# Mutating a minibinder against an Alteromonas KIF-binding protein

The target is KIF-binding protein from an unclassified Alteromonas, possibly just one domain of it.

Target sequence: MHLANLIRRDHRQWIESNPYEAFEKVKTMLAYGKQLLKYQHYHQALPYLSSAYETTQVIFNLVPRSPQLITTMTSNAIMLADAYKETSHYQASMWVLECTQDRLQADILKQHELCTKVVFFKHCADIVKQAIEELKAITLNSSFYGNVNKSDYHLH

Starting minibinder: SVEEVDKLLEKYKKFRKKLLRKSKKYRGEKVTILDVMNPDFLVKALKVIKKEAKKEGDEESLEIIKEAKKLMKILYAEDNTDEEIEDI

Modelled complex:
């Protein structure tokens, strides 16, 4: 087993053993990543925002899904997707948004009785949906102009 | 009931829009809708808004803070204790 694999396994195990402390680290990493985005240092923000997002995804399965956790995960996803978009990583940007939407929608579907937390799941899911639609419009417009000259002439 | 949750969703949507506007006024234009939905930000922002609104005699903002504390007790019970909310 390579040392890098052992270090990553140990990091995941630490998160699983210390989810509340790991969440405090997520908030610190997001604050720094947000500052880097403010000054348009998109590439430099990626390691902080991506590490925070991976950690938050592990935490989300381990602790109660409070309003704070729901809104923090969504903010992380939006910032990370923006950083991927601004560095031309469109597939990674879309992946982050779709993964986050799937998780939010899964929790909405699991609800057997209406509760106040549905407010946060639904509002966060709407924000992610809007971000997905905006990203699709950017990629489809570019693909549409490039593909019109080829695909329209090869139909059966 | 579905109708009661729908009314709460609409009330919260209107409230957060008002809070976003006041947050931008007193804390800056970089505040987002996700910021005002986050309970850690919300507690800190309401304390700042209250302090500045008192200095300026901004009674509208003071009424928004009273509404905010009532909604927080309903919506943010998992994140904030009643004592933390009353300290705002």
């Amino acid at each position: 087993m390579h040392l890098a694999n052992l270090i990553r396994r140990d990091h995941r195990q630490w998160i699983e053993s210390n989810p509340y402390e790991a969440f405090e680290k997520v908030k610190t990493m997001l604050a720094y990543g947000k500052q880097l985005l403010k000054y348009q240092h998109y590439h430099q923000a990626l390691p902080y925002l991506s590490s925070a997002y991976e950690t938050t995804q592990v935490i989300f399965n381990l602790v109660p899904r409070s309003p704070q956790l729901i809104t923090t995960m969504t903010s992380n996803a939006i910032m990370l997707a923006d950083a991927y978009k601004e560095t031309s990583h469109y597939q990674a940007s879309m992946w982050v948004l779709e993964c986050t939407q799937d998780r939010l929608q899964a929790d909405i579907l699991k609800q057997h009785e209406l509760c106040t937390k549905v407010v946060f799941f639904k509002h966060c899911a709407d924000i992610v949906k809007q971000a997905i639609e905006e990203l699709k419009a950017i990629t489809l417009n570019s693909s549409f102009y490039g593909n019109v000259n080829k695909s329209d002439y090869h139909l059966h | 009931s579905v109708e009661e949750v729908d009314k709460l969703l609409e009330k919260y949507k209107k409230f957060r829009k008002k809070l976003l506007r006041k947050s931008k006024k007193y804390r800056g234009e970089k505040v987002t809708i996700l910021d005002v939905m986050n309970p850690d930000f919300l507690v800190k922002a309401l304390k700042v808004i209250k302090k500045e609104a008192k200095k300026e005699g901004d009674e509208e903002s003071l009424e928004i803070i009273k509404e905010a504390k009532k909604l927080m007790k309903i919506l943010y019970a998992e994140d904030n204790t009643d004592e933390e909310i009353e300290d705002i």

All structures and outcomes here are computed rather than measured, so real binding may differ.

## 1. Do Y12F, I33P and E78I match, beat or trail the starting design?

They trail it badly in predicted binding, with no reliable pose. In the starting design, our first baseline, Ile33 rests against the target's Ile127, Glu78 forms a salt bridge with its Lys117, and Tyr12 has no steady partner. Isoleucine cannot keep that bridge, and proline may distort helix 2.

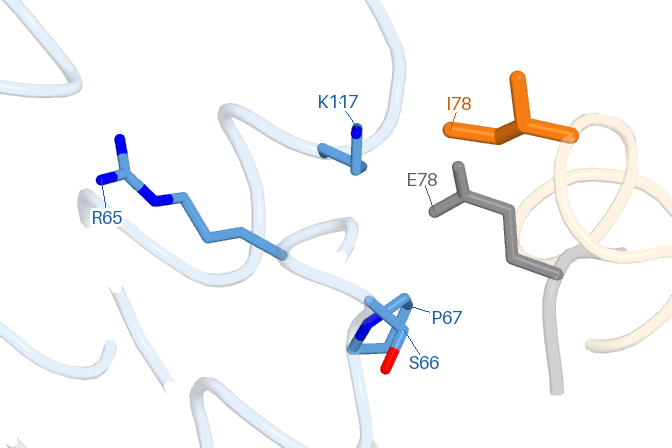
E78I overlaid on the earlier pose near target Pro67 and Lys117, with the old side chain gray, the new one orange and target residues blue. Throughout, dashed lines are the polar contacts of just the one model drawn; the description keeps to bonds found in a majority of the models.

## 2. How do R16K, D40V and D79H affect binding?

Predicted affinity falls sharply, and the complex becomes uncertain. Arg16 has no steady contact, but Asp40 pairs with target Lys27, Asp79 hydrogen-bonds to target Ser66, and both bond to target Gln68. Removing two well-connected carboxylates is a plausible cause.

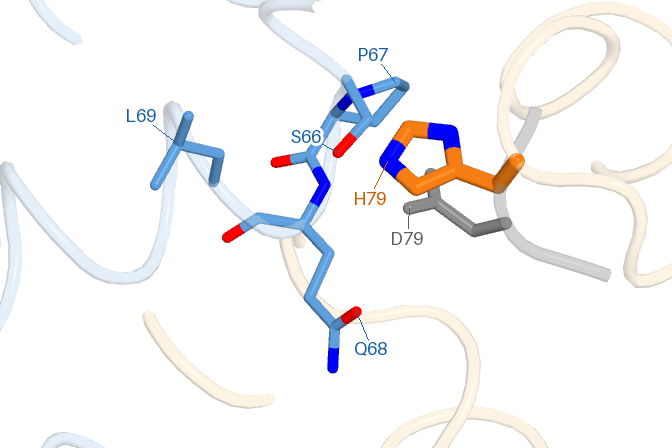
D79H overlaid on the earlier pose beside target Ser66 and Gln68.

## 3. Do N38K, E78N and D79E make a better or a worse binder?

A much worse one is predicted, with no trustworthy placement. The mutations threaten loop residue Asn38's hydrogen bond to target Thr72, remove the charge facing target Lys117, and lengthen Asp79 in helix 4. Any of these could be responsible.

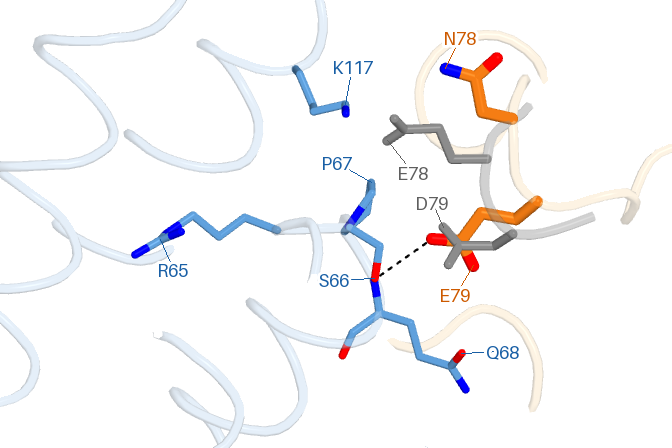
D79E and E78N near target Ser66, Gln68 and Lys117.

## 4. After D6E, R16M and K30G, how well does the design bind?

Probably better than before. None of the old residues has a steady contact. Now the longer Glu6 in helix 1 reaches target Lys122 for a salt bridge, Gly30 grazes target His154, and Met16 stays free.

The pose shifts too: Val2 trades target Leu114 for Cys115, Val5 joins it there, and Lys13 meets target His123. A better-seated helix 1 may explain the gain, though no single mutation can claim it. This candidate becomes the baseline.

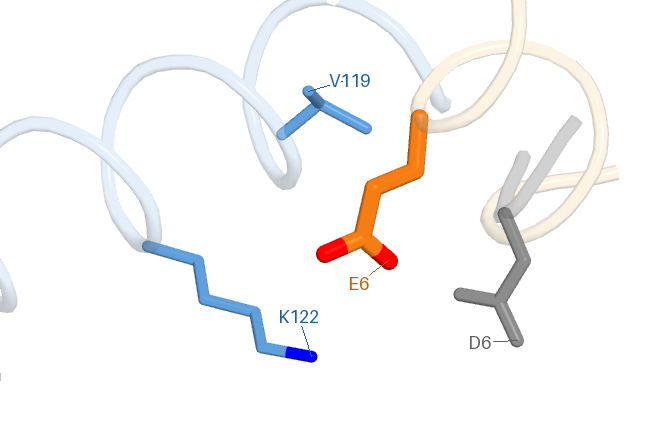
D6E near target Val119 and Lys122, with the old binder overlaid on the new pose.

## 5. True or false: V5A, K24P and I74V change binding very little?

False; predicted binding deteriorates. Ala5 keeps valine's contacts with target Cys115 and Val119 and adds Thr116. Position 74 still brushes that threonine, and loop position 24 touches nothing steadily. The losses lie elsewhere, including Leu34's packing against target Ile78 and Leu75's against target Phe120, and their cause is unclear.

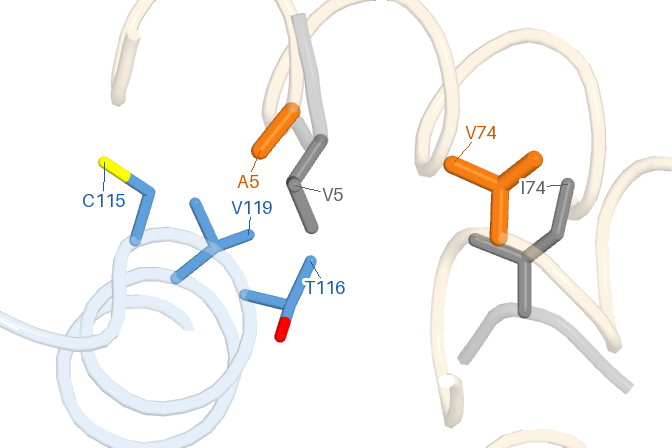
V5A and I74V near target Cys115, Thr116 and Val119.

## 6. Do I33P, E78D and D79E exceed, retain or fall short of the baseline's binding?

They fall far short in the prediction. Pro33, which has no amide hydrogen, loses isoleucine's backbone hydrogen bond and packing with target Tyr153. Asp78 loses target Lys117, and Glu79 lies against target Ser66 and Pro67 without its predecessor's hydrogen bonds. Both charges are preserved, suggesting that side-chain length matters here.

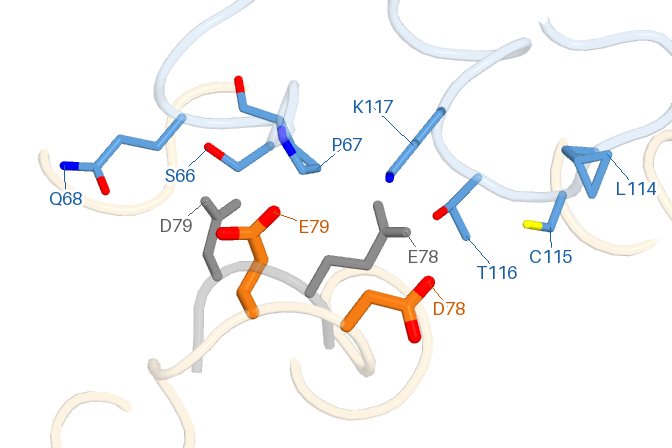
D79E and E78D near target Ser66, Gln68 and Lys117.

## 7. What do V5I, G28L and E29L do to affinity?

It drops steeply in the model. The pose shifts, and the bulkier Ile5 contacts target Val118 instead of Cys115 and Val119. In the binder's loop, Leu28 loses a light touch on target His156, and uncharged Leu29 gives up the salt bridge to target Lys38. New helix 1 contacts with target Val119, His123 and Asp126 apparently cannot compensate.

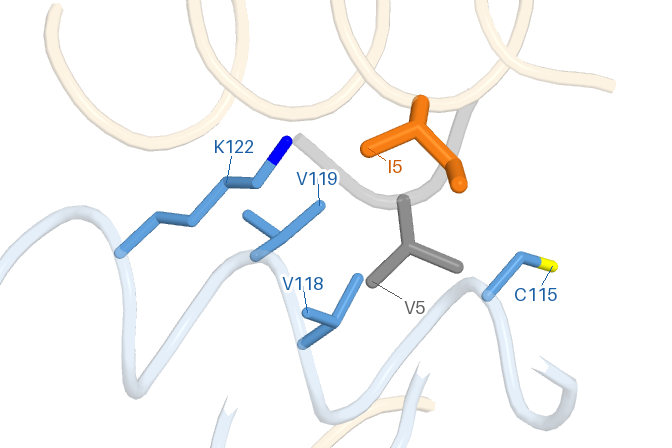
V5I near target Cys115, Val118 and Val119, with the old binder overlaid on the new pose.

## 8. Is the binder better or worse with V5A, R27K and Y76K?

Worse, by prediction. Tyr76 in helix 4 lies against the target's Pro67 and Phe120, ring-shaped partners that suit an aromatic side chain, while lysine holds neither. In a shifted pose, Ala5 only skims target Leu114 and Val119, and Lys27 loses arginine's faint contact with target His156. Thinner hydrophobic packing may be the cost.

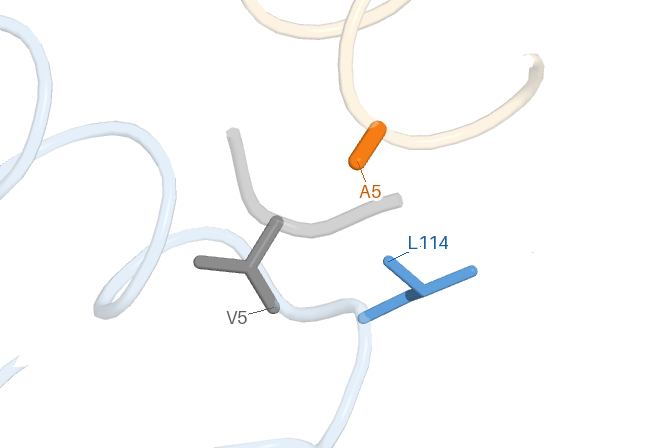
V5A near target Leu114, with the old binder overlaid on the new pose.

## 9. How well does the design bind with K13W, Y26R and L75F?

Probably far less well, and no dependable pose emerges. Tryptophan replaces the lysine that hydrogen-bonds to target His123, and phenylalanine replaces the leucine against target Phe120. Either larger ring could crowd the interface. Loop residue Tyr26 has no steady contact to lose.

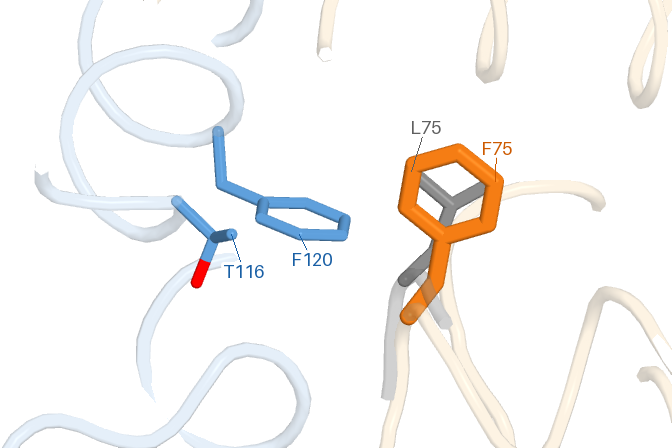
L75F beside target Thr116 and Phe120.

## 10. True or false: G30S, D35W and E78G leave binding much as it is?

False; predicted binding is far weaker, and the placement is unresolved. Ser30 stiffens a loop that grazes target His154. The other mutations remove the acids from two salt bridges, Asp35 to target Lys34 and Glu78 to target Lys117, which seems the likelier problem.

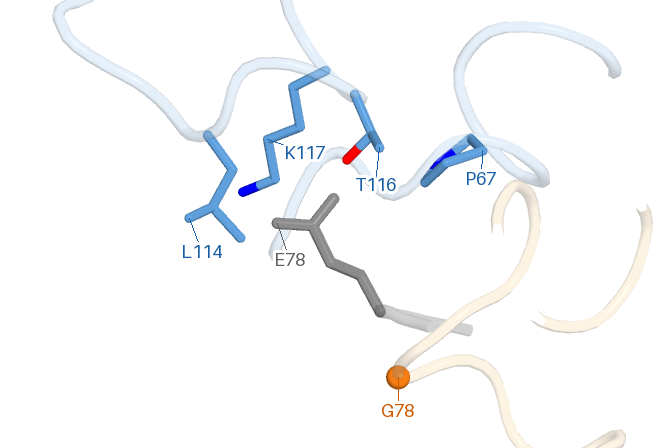
E78G overlaid on the earlier pose near target Leu114 and Lys117.

## 11. Do V5S, V36A and L75V match, beat or trail the baseline?

They are predicted to trail it widely, without a credible pose. Val5 normally meets target Cys115 and Val119, Val36 in helix 2 meets target Leu155, and Leu75 meets target Phe120. Each replacement offers less hydrophobic surface, which may leave these contacts underfilled.

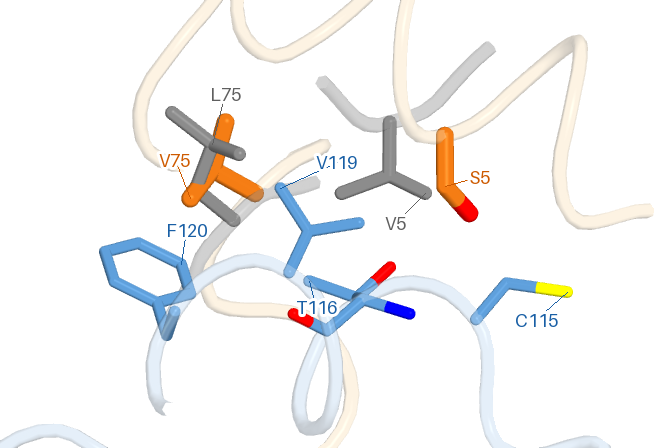
V5S and L75V near target Cys115, Val119 and Phe120.

## 12. How does binding respond to I33M, P39T and Y76E?

It weakens greatly in the prediction. Met33 loses target Tyr153 and merely brushes His123, while Thr39 in helix 3 loses proline's packing against target Gln68. Glu76 keeps target Pro67 but not Phe120. As with Lys76, a charged side chain seems a poor substitute for the ring.

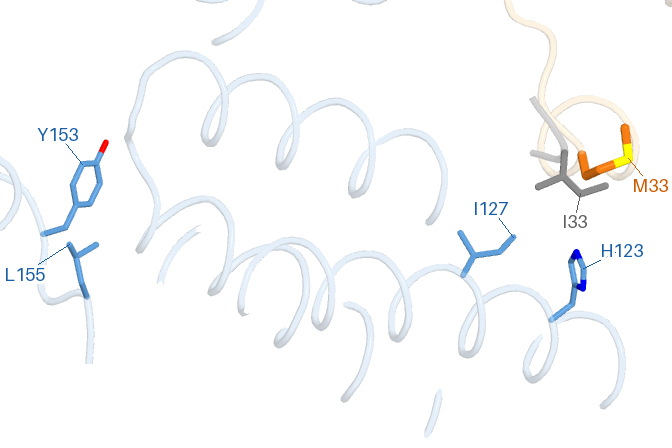
I33M near target His123, Ile127 and Tyr153.

## 13. Do L42A, K55E and I74V make a better or a worse binder?

A better one, according to the model. Positions 42 and 55 in helix 3 have no steady target contact before or after, and Val74 in helix 4 loses isoleucine's slight touch on target Thr116. The contacts do not explain the gain, which might come from the binder's own packing or charge. All three mutations join the baseline.

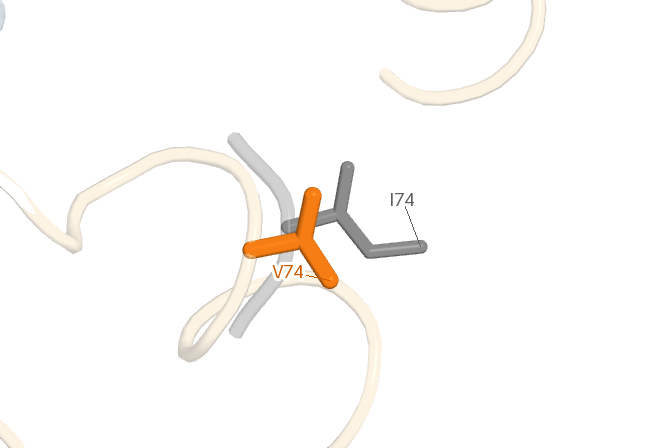
I74V, with no target residue close enough to draw.

## 14. After K13I, M37L and A68L, how well does the design bind?

Probably about as well as before, so the baseline stands. Ile13 gives up the hydrogen bond to target His123, Leu37 in helix 2 contacts target Thr71 instead of Phe120 and His123, and position 68 stays free. The binder's Glu29 also loses its salt bridge. Leu9 picks up target Phe120, perhaps offsetting these losses.

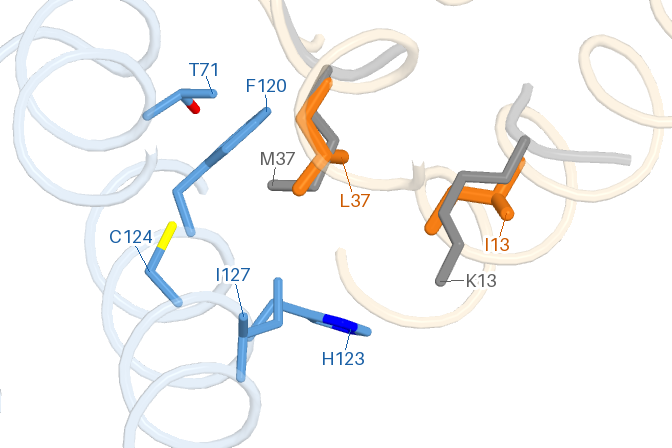
M37L and K13I near target Thr71, Phe120 and His123.

## 15. True or false: E6Y, K13T and D79E make little difference?

False; predicted binding suffers heavily. Tyr6 keeps glutamate's packing on target Val119. Thr13 loses target His123, as Ile13 does in the previous candidate without overall harm. Glu79 abandons the hydrogen bonds to target Ser66 and Gln68 and takes over Glu78's bridge to target Lys117, while Asp40 loses target Lys27. The extra methylene may upset this polar network.

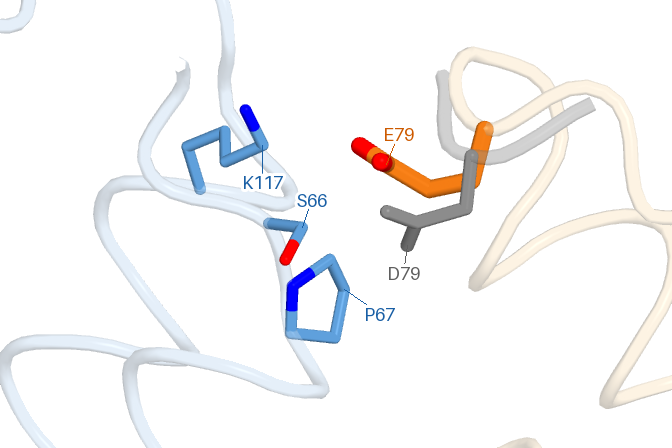
D79E near target Ser66, Pro67 and Lys117, with the old binder overlaid on the new pose.

## 16. Do M37L, A42N and I49M exceed, retain or fall short of the baseline's binding?

They fall short in the model. Leu37 keeps methionine's contacts with target Phe120 and His123 this time, and positions 42 and 49 remain without partners. Asn38 gains hydrogen bonds to target Thr71 and Thr72, but Val5, Glu78 and Asp79 lose links to target Cys115, Lys117 and Ser66, respectively. The helix 3 mutations may act indirectly.

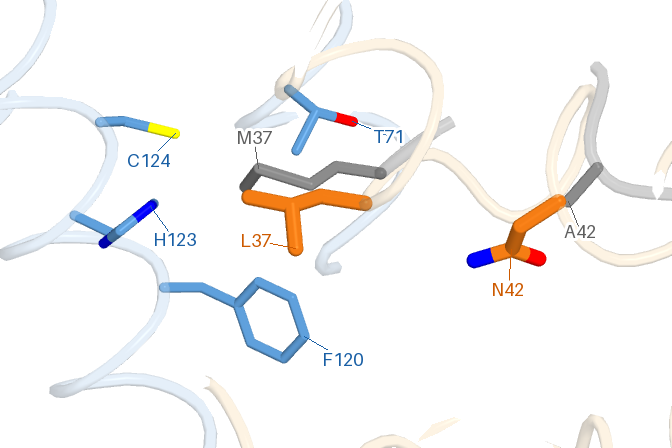
M37L and A42N near target Phe120 and His123.

## 17. What do V2E, L9F and I33M do to affinity?

Predicted affinity goes down. Glu2 exchanges packing on target Cys115 and Val118 for a salt bridge to Lys122. Phe9 extends beyond target Val119 to Phe120 and His123, and Met33 settles more firmly on target Ile127. However, Asp79 loses its hydrogen bonds to target Ser66 and the Gln68 backbone, which may outweigh the additions.

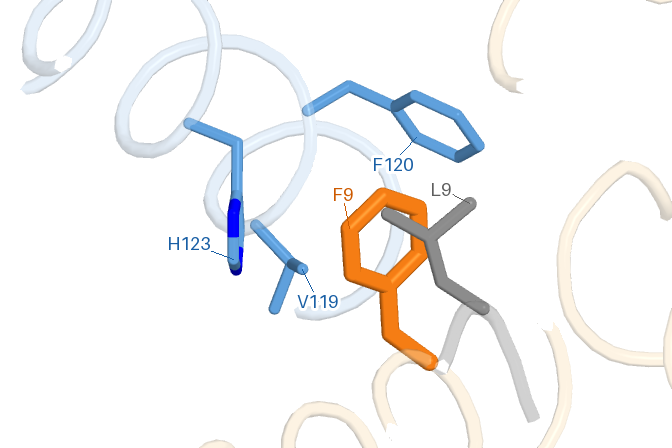
L9F against target Val119, Phe120 and His123.

## What this target wants

The best design is candidate 13, carrying D6E, R16M, K30G, L42A, K55E and I74V. It has a confidently modelled interface and is predicted to bind far better than the start.

Final sequence: SVEEVEKLLEKYKKFMKKLLRKSKKYRGEGVTILDVMNPDFAVKALKVIKKEAKEEGDEESLEIIKEAKKLMKVLYAEDNTDEEIEDI

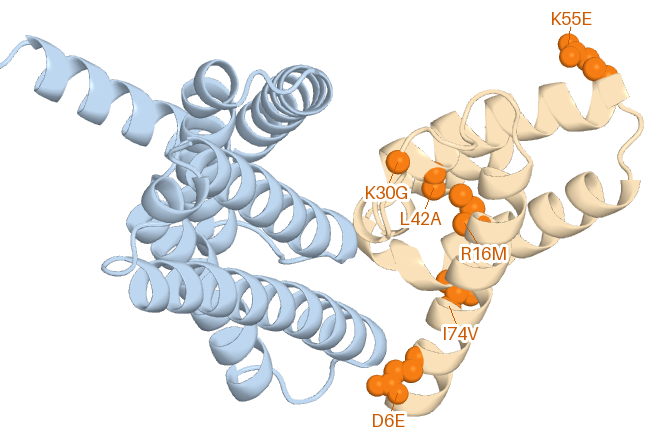
The final complex, with the target pale blue, the binder pale orange and mutated side chains as orange spheres.

Because mutations arrive in threes, preferences at single positions are inferences. The predictions favor a hydrophobic center: binder Val2, Val5 and Leu9 along the target's Cys115 to Val119, Leu34 against its Ile78 and Ile127, and Met37, Leu75 and aromatic Tyr76 around its Phe120.

Around that center, they favor acids facing target lysines: Asp35 to Lys34, Asp40 to Lys27, Glu78 to Lys117 and, seemingly less essential, Glu29 to Lys38. Position 79 appears to need aspartate's short reach to bond with target Ser66 and Gln68.

The predictions argue against changing the length or charge of binder residues 78 and 79, resizing Val5 or Leu75, putting a charge at 76, or placing proline at 33. Both gains come from mutating positions with little or no target contact while leaving these anchors in place.